A nanobody against an Inhella PEP-CTERM protein

A tryptophan is the only helical residue in the binding site on this PEP-CTERM sorting domain-containing protein from Inhella. The rest lies on strands and loops, which present aromatic rings, a glutamate, an arginine and several asparagines and threonines.

Target sequence: MIQTFRRHVAGLFAALSLAAAGTASAAPVLGAQLYWQGGDVTIEVQATSAGFTSELRLFNPNATSTFIAYNAPNGNPVGTTVTLNTAWLDTLYNVGDELKFGIYVTNTGNTFYLGSAARNADGVIHGTIDNTARAGWLRVGFEDLYGGGDRDYDDNVFDFRGSVRTTAQVSEPAALALVGLALVGAGFARRRGQRA

Starting nanobody: QVQLQESGGGLVQAGGSLRLSCAASGSISSINGMGWYRQAPGKQRELVAVIPGRGINYADSVKGRFTISRDNAKNTVYLQMDSLRPEDTAVYYCNAKNFVWIGDEYWGQGTQVTVSS

Structure prediction before any mutation:
Amino acid sequence: MIQTFRRHVAGLFAALSLAAAGTASAAPVLGAQLYWQGGDVTIEVQATSAGFTSELRLFNPNATSTFIAYNAPNGNPVGTTVTLNTAWLDTLYNVGDELKFGIYVTNTGNTFYLGSAARNADGVIHGTIDNTARAGWLRVGFEDLYGGGDRDYDDNVFDFRGSVRTTAQVSEPAALALVGLALVGAGFARRRGQRA
Amino acid sequence: QVQLQESGGGLVQAGGSLRLSCAASGSISSINGMGWYRQAPGKQRELVAVIPGRGINYADSVKGRFTISRDNAKNTVYLQMDSLRPEDTAVYYCNAKNFVWIGDEYWGQGTQVTVSS
Repeated sequence: MIQTFRRHVAGLFAALSLAAAGTASAAPVLGAQLYWQGGDVTIEVQATSAGFTSELRLFNPNATSTFIAYNAPNGNPVGTTVTLNTAWLDTLYNVGDELKFGIYVTNTGNTFYLGSAARNADGVIHGTIDNTARAGWLRVGFEDLYGGGDRDYDDNVFDFRGSVRTTAQVSEPAALALVGLALVGAGFARRRGQRA
Repeated sequence: QVQLQESGGGLVQAGGSLRLSCAASGSISSINGMGWYRQAPGKQRELVAVIPGRGINYADSVKGRFTISRDNAKNTVYLQMDSLRPEDTAVYYCNAKNFVWIGDEYWGQGTQVTVSS
């Protein structure tokens, strides 16, 4: 009884959160951020007209960064795919943590982060997230010039899918409250030693 | 695993030339890109040159003076450094990146380049 109720409540909260997120996004969103949802994350290199070559990197909580891919056209071919598997992500992240992506522009040595302008040395937003460009994917675009350039965010383009969500997909305070209630309920159902 | 062995560093007068070599061995079939980084005392490590899968890319500070090349048969990358300046003084590191296993980025031990004025 308690185990079944806990599973049903958790499933309901997950369904509500997913539905709400799917209806709220307007893209592209300047300065949006990515958050881990507890499973695999897949990244695919997309076409660009960029003259610079950059490293897409994940900036980890332990002050390291992880190389993902070079942008097209002079780096990795369009369609190149990298998967961050759950086992690896679990070594550095908890569910709900931000996945802080950025680009290291090899030509200039500049690093620009996805997210708010305050993250970047030039005080400018360098990244966007578009959840409408490709069904089932989040399209991340970067501007690779110090000071922001022409601000079309197509110098580096990477599509993301899997256990990742954007800030623009957090659409309802009620969904967050229901998730909180589910966690309290799961805590009551979980007793010392009953699950490992 | 990938091992990187650098050679060719040394002391040279300004205006001179050096050629660095980096031989890769081990599980090299999945290496995506290779290149050279450098770190001067008190500075952050910076890219010098890279072959990032397709094409070749240089830091603006070395463009026109340095040439990277790769011998795929020997799994070796070279950095030809011409018209050397005192500001090129640094430890030069070979780097290799891998797509098959995420997080696989490999570094050599580094080779010192000193350019005297």

All structures and outcomes here are computed, so a real experiment might not agree. Residues are numbered sequentially along each chain, without an antibody numbering scheme. Each variant puts one mutation into the working design, the best binder so far, and is compared with it.

What does Asn32Asp do in CDR1? The variant performs about the same in silico, so Asn32 stays. The asparagine hydrogen-bonds to target Asn76, whereas the aspartate makes no consistent contact. That bond appears to contribute little.

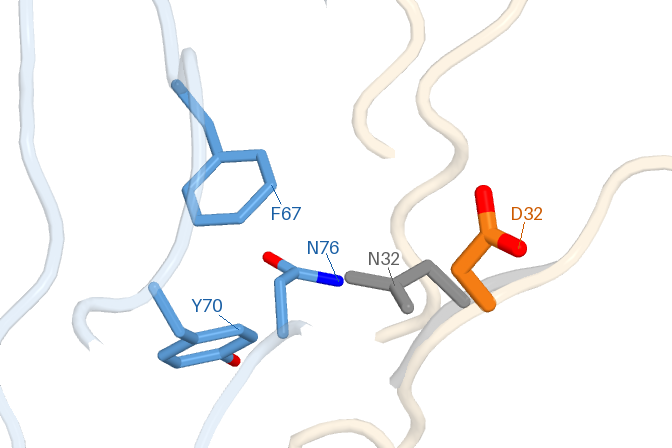
Asn32Asp beside target Phe67, Tyr70 and Asn76, with the old side chain gray, the new one orange and target residues blue. Only one of the repeated predictions is pictured each time, with dashes for its possible hydrogen bonds; the description keeps to bonds found in a majority of the models.

How does Asn57Tyr fare in CDR2? It underperforms badly in silico. Asn57 rests against target Thr53 and hydrogen-bonds to Thr106 and Asn107. With tyrosine, the binder has no reliable placement, perhaps because a long ring cannot reproduce the bonds of a compact amide.

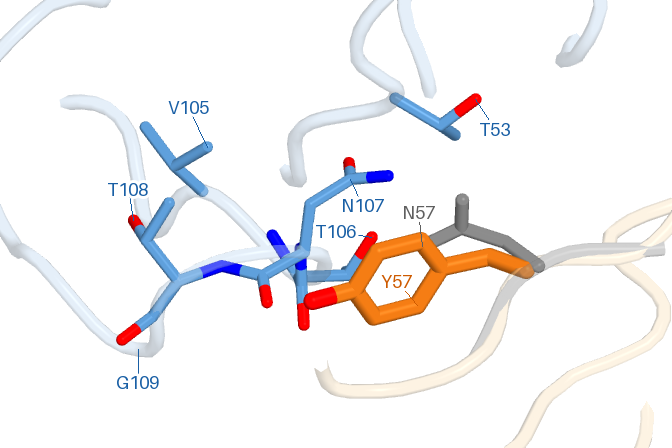
Asn57Tyr overlaid on the earlier pose, near target Thr53, Thr106 and Asn107.

What follows from Pro52Met, also in CDR2? This variant outperforms in silico and becomes the working design. Methionine lies against target Thr53, Tyr70 and Gly75, just as proline does, while binder Val50 loses contact with Tyr70. The flexible side chain may fit this surface better, though the contacts alone do not explain the gain.

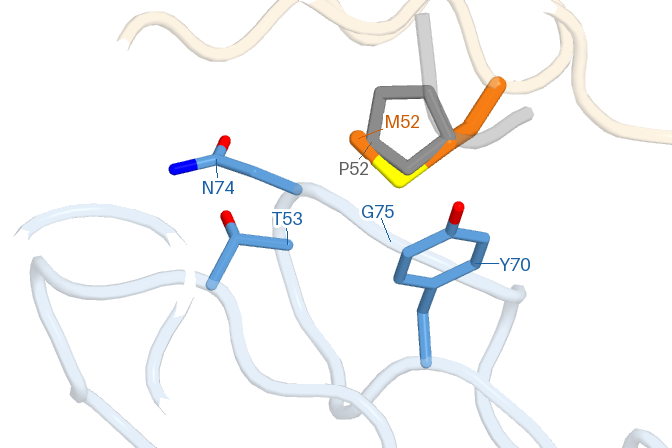
Pro52Met with target Thr53, Tyr70, Asn74 and Gly75.

What is the effect of Lys97Tyr in CDR3? In silico, it underperforms by a wide margin. Lys97 forms a salt bridge with target Glu55 and lies along Phe67 and Tyr70, despite the like charge of nearby Arg57. Tyrosine yields no dependable complex, probably because it cannot supply both a slim stalk and a positive tip.

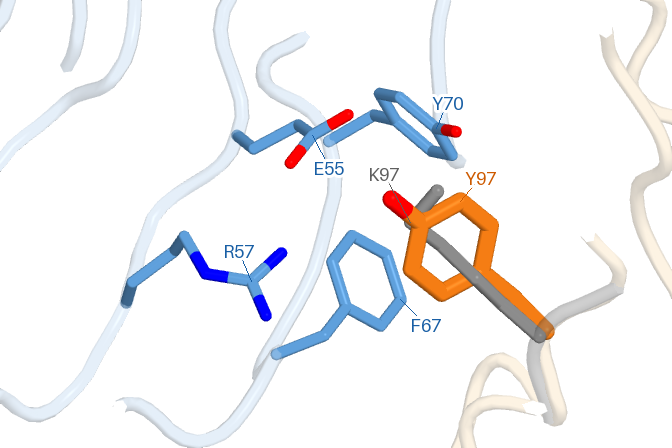
Lys97Tyr overlaid on the earlier pose, near target Glu55, Arg57, Phe67 and Tyr70.

And Glu105Tyr, further along CDR3? It too underperforms heavily in silico. Glu105 makes a salt bridge with target Arg57 while sitting near the negative Glu55. Tyrosine removes both attraction and repulsion, and the pose becomes uncertain, suggesting that the attraction counts for more.

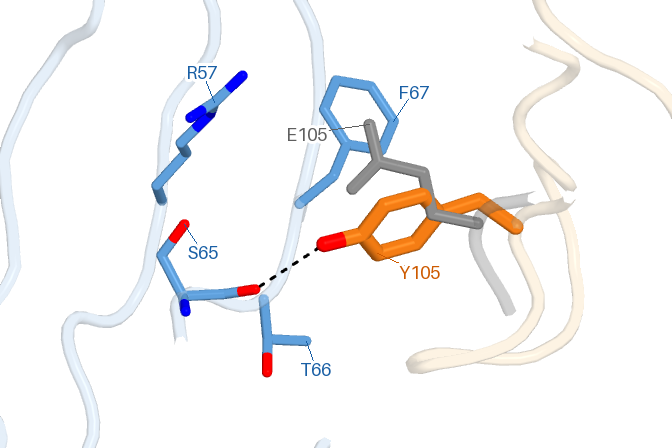
Glu105Tyr with target Arg57, Ser65, Thr66 and Phe67.

How does Glu105Met compare? The variant falls far short of the working design in silico, again without a trustworthy pose. Methionine is close to glutamate in size but cannot pair with the charge of target Arg57, so the trouble is probably more than tyrosine's bulk.

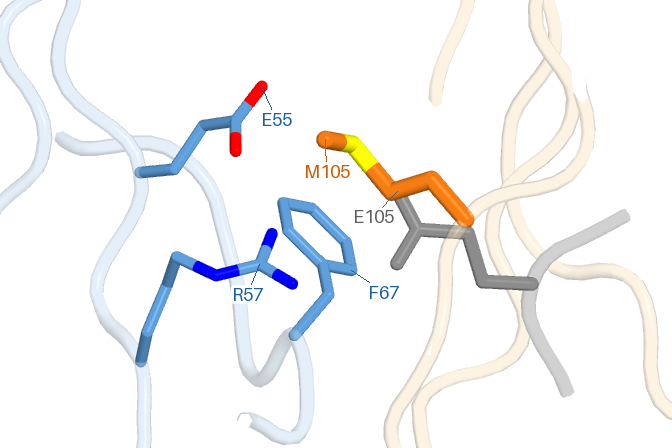
Glu105Met with target Glu55, Arg57 and Phe67.

What happens when Glu105Arg reverses the charge? It underperforms severely in silico, and no clear binding mode emerges. Arginine could in principle pair with target Glu55, but it would also face Arg57 and crowd the binder's own Lys97 with positive charge. The lost salt bridge is common to all these replacements, and Glu105 stays.

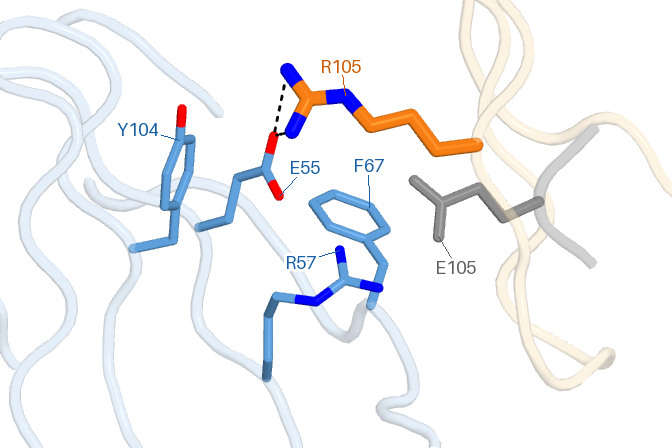
Glu105Arg with target Glu55, Arg57, Phe67 and Tyr104.

Back in CDR2, what does Asn57Leu bring? It underperforms in silico. Leucine keeps the contact with target Thr53 and reaches Tyr70, but cannot hydrogen-bond to Thr106 or Asn107. Elsewhere, binder Tyr37 settles against target Glu55, which loses its salt bridge with Lys97 and its closeness to Glu105. Added nonpolar contact apparently does not repay the lost polar bonds.

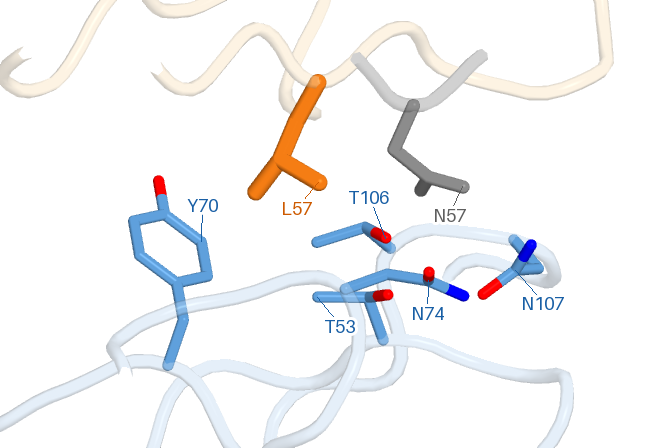
Asn57Leu with target Thr53, Tyr70, Thr106 and Asn107.

Where does Asn57Asp leave the design? It lands far behind in silico, with no reliable pose. Aspartate has asparagine's shape, but is charged and cannot donate a hydrogen bond. The target loop holding Thr106 and Asn107 may need that donor, or may tolerate a charge poorly.

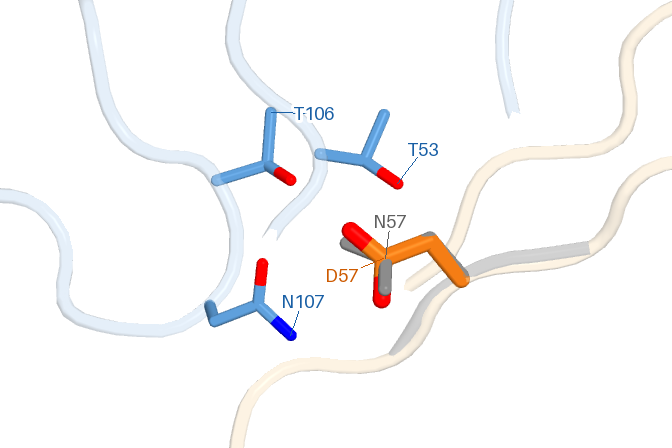
Asn57Asp overlaid on the earlier pose, near target Thr53, Thr106 and Asn107.

What about Gly55Asp in the same binder loop? In silico, this variant underperforms sharply and cannot be placed with confidence. Gly55 only grazes target Asn74, so lost contact explains little. Glycine may allow a backbone turn that aspartate strains, or there may be no room for a charged side chain.

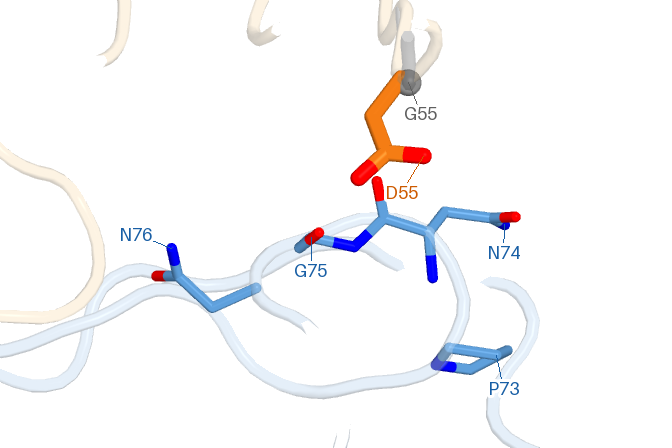
Gly55Asp overlaid on the earlier pose, near target Pro73, Asn74, Gly75 and Asn76.

How does the design respond to Ile102Asp in CDR3? It underperforms greatly in silico. Ile102 nestles against target Thr66, Leu84 and Trp88, while the aspartate version finds no convincing pose. A carboxylate beside this largely hydrophobic patch would probably shed water without gaining a partner.

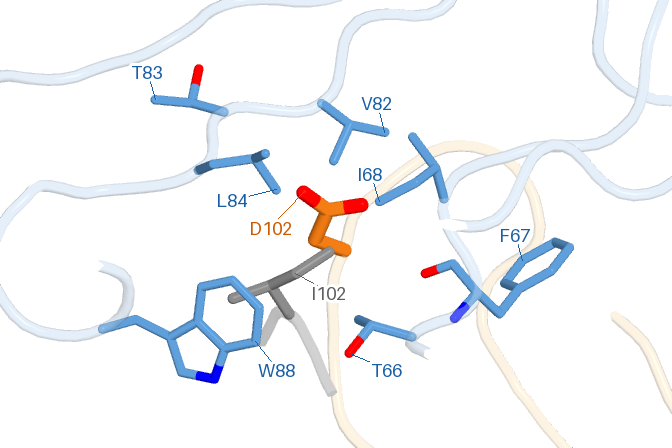
Ile102Asp overlaid on the earlier pose, near target Thr66, Val82, Leu84 and Trp88.

What comes of Lys97Arg, which keeps the charge? The variant underperforms by a long way in silico, and its placement is uncertain. Lysine reaches target Glu55 while lying against Phe67 and Tyr70, and arginine's broader head may fit poorly there or come too near Arg57. Taken with the tyrosine result, this suggests that shape matters and a positive charge is not enough.

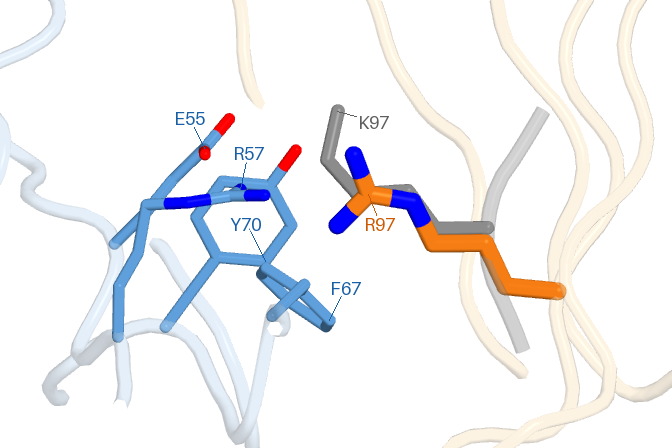
Lys97Arg with target Glu55, Arg57, Phe67 and Tyr70.

What does Phe99Met do in CDR3? It outperforms in silico and is carried forward alongside Met52. In the working design, Phe99 touches target Asn76, Thr80 and Val82. Methionine keeps Val82 and trades the others for Phe67 and Ala69, while binder Asn32 regains its hydrogen bond to Asn76. A flexible chain may follow this nonpolar surface more easily than a rigid ring.

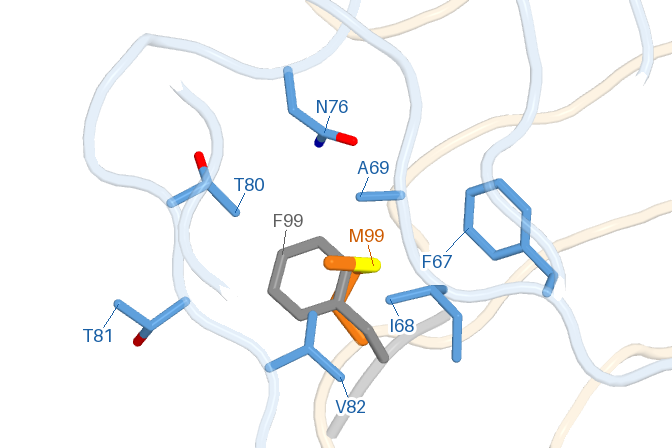
Phe99Met with target Phe67, Ala69, Asn76, Thr80 and Val82.

How does Met52Trp turn out in CDR2? It underperforms markedly in silico, leaving no credible pose. The space bounded by target Thr53, Tyr70 and Gly75 accepts proline or methionine, but is probably too tight for tryptophan's fused rings.

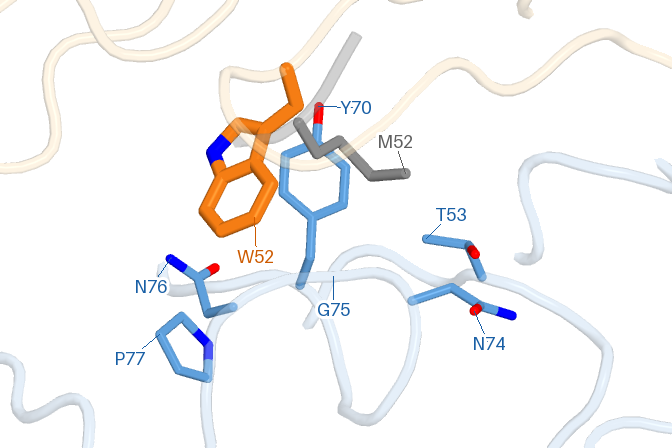
Met52Trp with target Thr53, Tyr70, Gly75 and Pro77.

What is the result of Asn57Ile? This variant underperforms in silico. Like leucine, isoleucine touches target Thr53 and Tyr70 and gives up the hydrogen bonds to Thr106 and Asn107. Binder Asn32 also loses its bond to Asn76, Met52 its contact with Thr53, and Lys97 its salt bridge with Glu55. The neutral amide of Asn57 seems to help hold the wider interface in register.

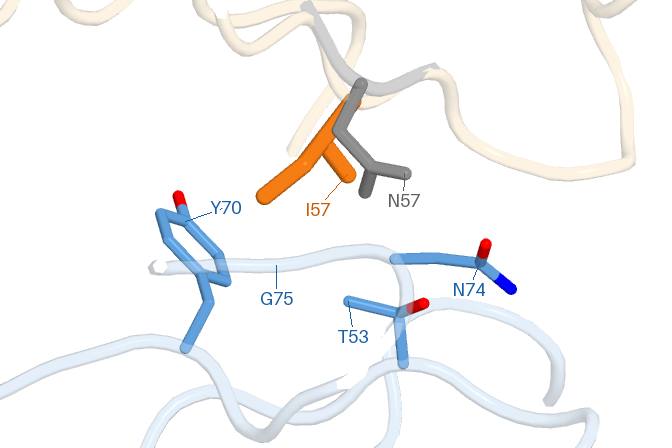
Asn57Ile near target Thr53, Tyr70, Asn74 and Gly75, with the old binder overlaid on the new pose.

Returning to CDR3, how does Ile102Pro fare? It outperforms in silico and joins the working design. Ile102 now lies against target Val82, Leu84 and Trp88, yet proline has no lasting target contact, so the contacts do not explain the gain. Proline may steady the loop. Since this packing is dispensable, the earlier aspartate result more likely reflects its charge or its effect on loop shape.

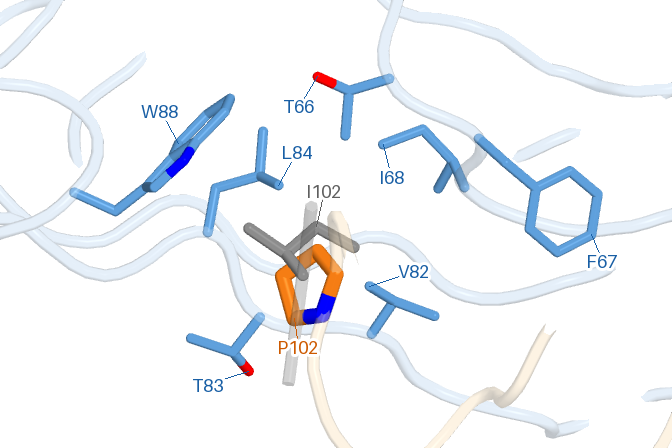
Ile102Pro with target Thr66, Val82, Leu84 and Trp88.

What does Trp101Val do next door? In silico, it outperforms the working design and is kept. Neither tryptophan nor valine touches the target consistently, so the contacts offer no reason. A smaller, branched residue may favor a useful CDR3 conformation.

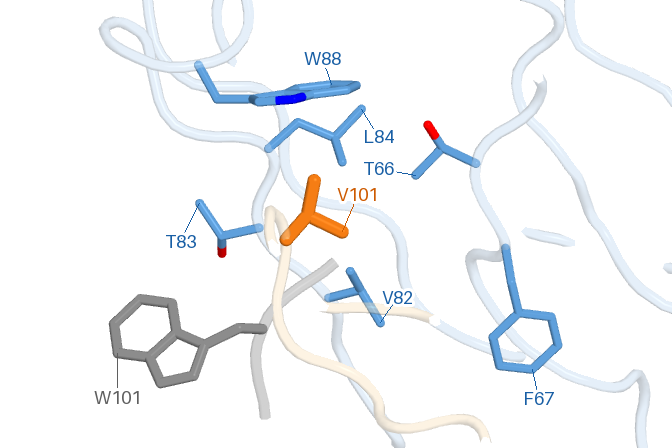
Trp101Val with target Thr66, Phe67, Val82, Leu84 and Trp88.

The best design overall carries Pro52Met, Phe99Met, Trp101Val and Ile102Pro. It far outperforms the starting nanobody in silico, and its interface is predicted with confidence.

Final nanobody: QVQLQESGGGLVQAGGSLRLSCAASGSISSINGMGWYRQAPGKQRELVAVIMGRGINYADSVKGRFTISRDNAKNTVYLQMDSLRPEDTAVYYCNAKNMVVPGDEYWGQGTQVTVSS

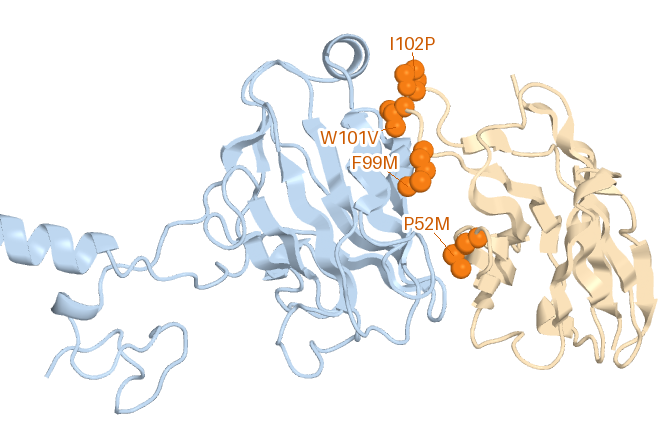
The final complex, with the target pale blue, the binder pale orange and side chains that differ from the start as orange spheres.

The predictions favor a binder that preserves the polar core: Lys97 paired with target Glu55, Glu105 paired with target Arg57, and Asn57 hydrogen-bonded to target Thr106 and Asn107. The framework contributes too, though no variant tests it. Binder Tyr37 hydrogen-bonds to Glu55, Leu47 makes a backbone bond to Tyr104 and leans on Tyr104 and Thr106, and Asp60 pairs backbone to backbone with Asn107.

Around that core, the predictions favor flexible, nonpolar methionines. In the final complex, Met52 lies against target Thr53, Tyr70 and Asn74, while Met99 has shifted to Asn76, so its exact partners seem less fixed. Valine at binder position 101 and proline at 102 are preferred without steady target contact. The changes to avoid are tryptophan at 52, aspartate in place of Gly55 or at 102, and replacement of Asn57, Lys97 or Glu105, even by a close relative such as aspartate at 57 or arginine at 97.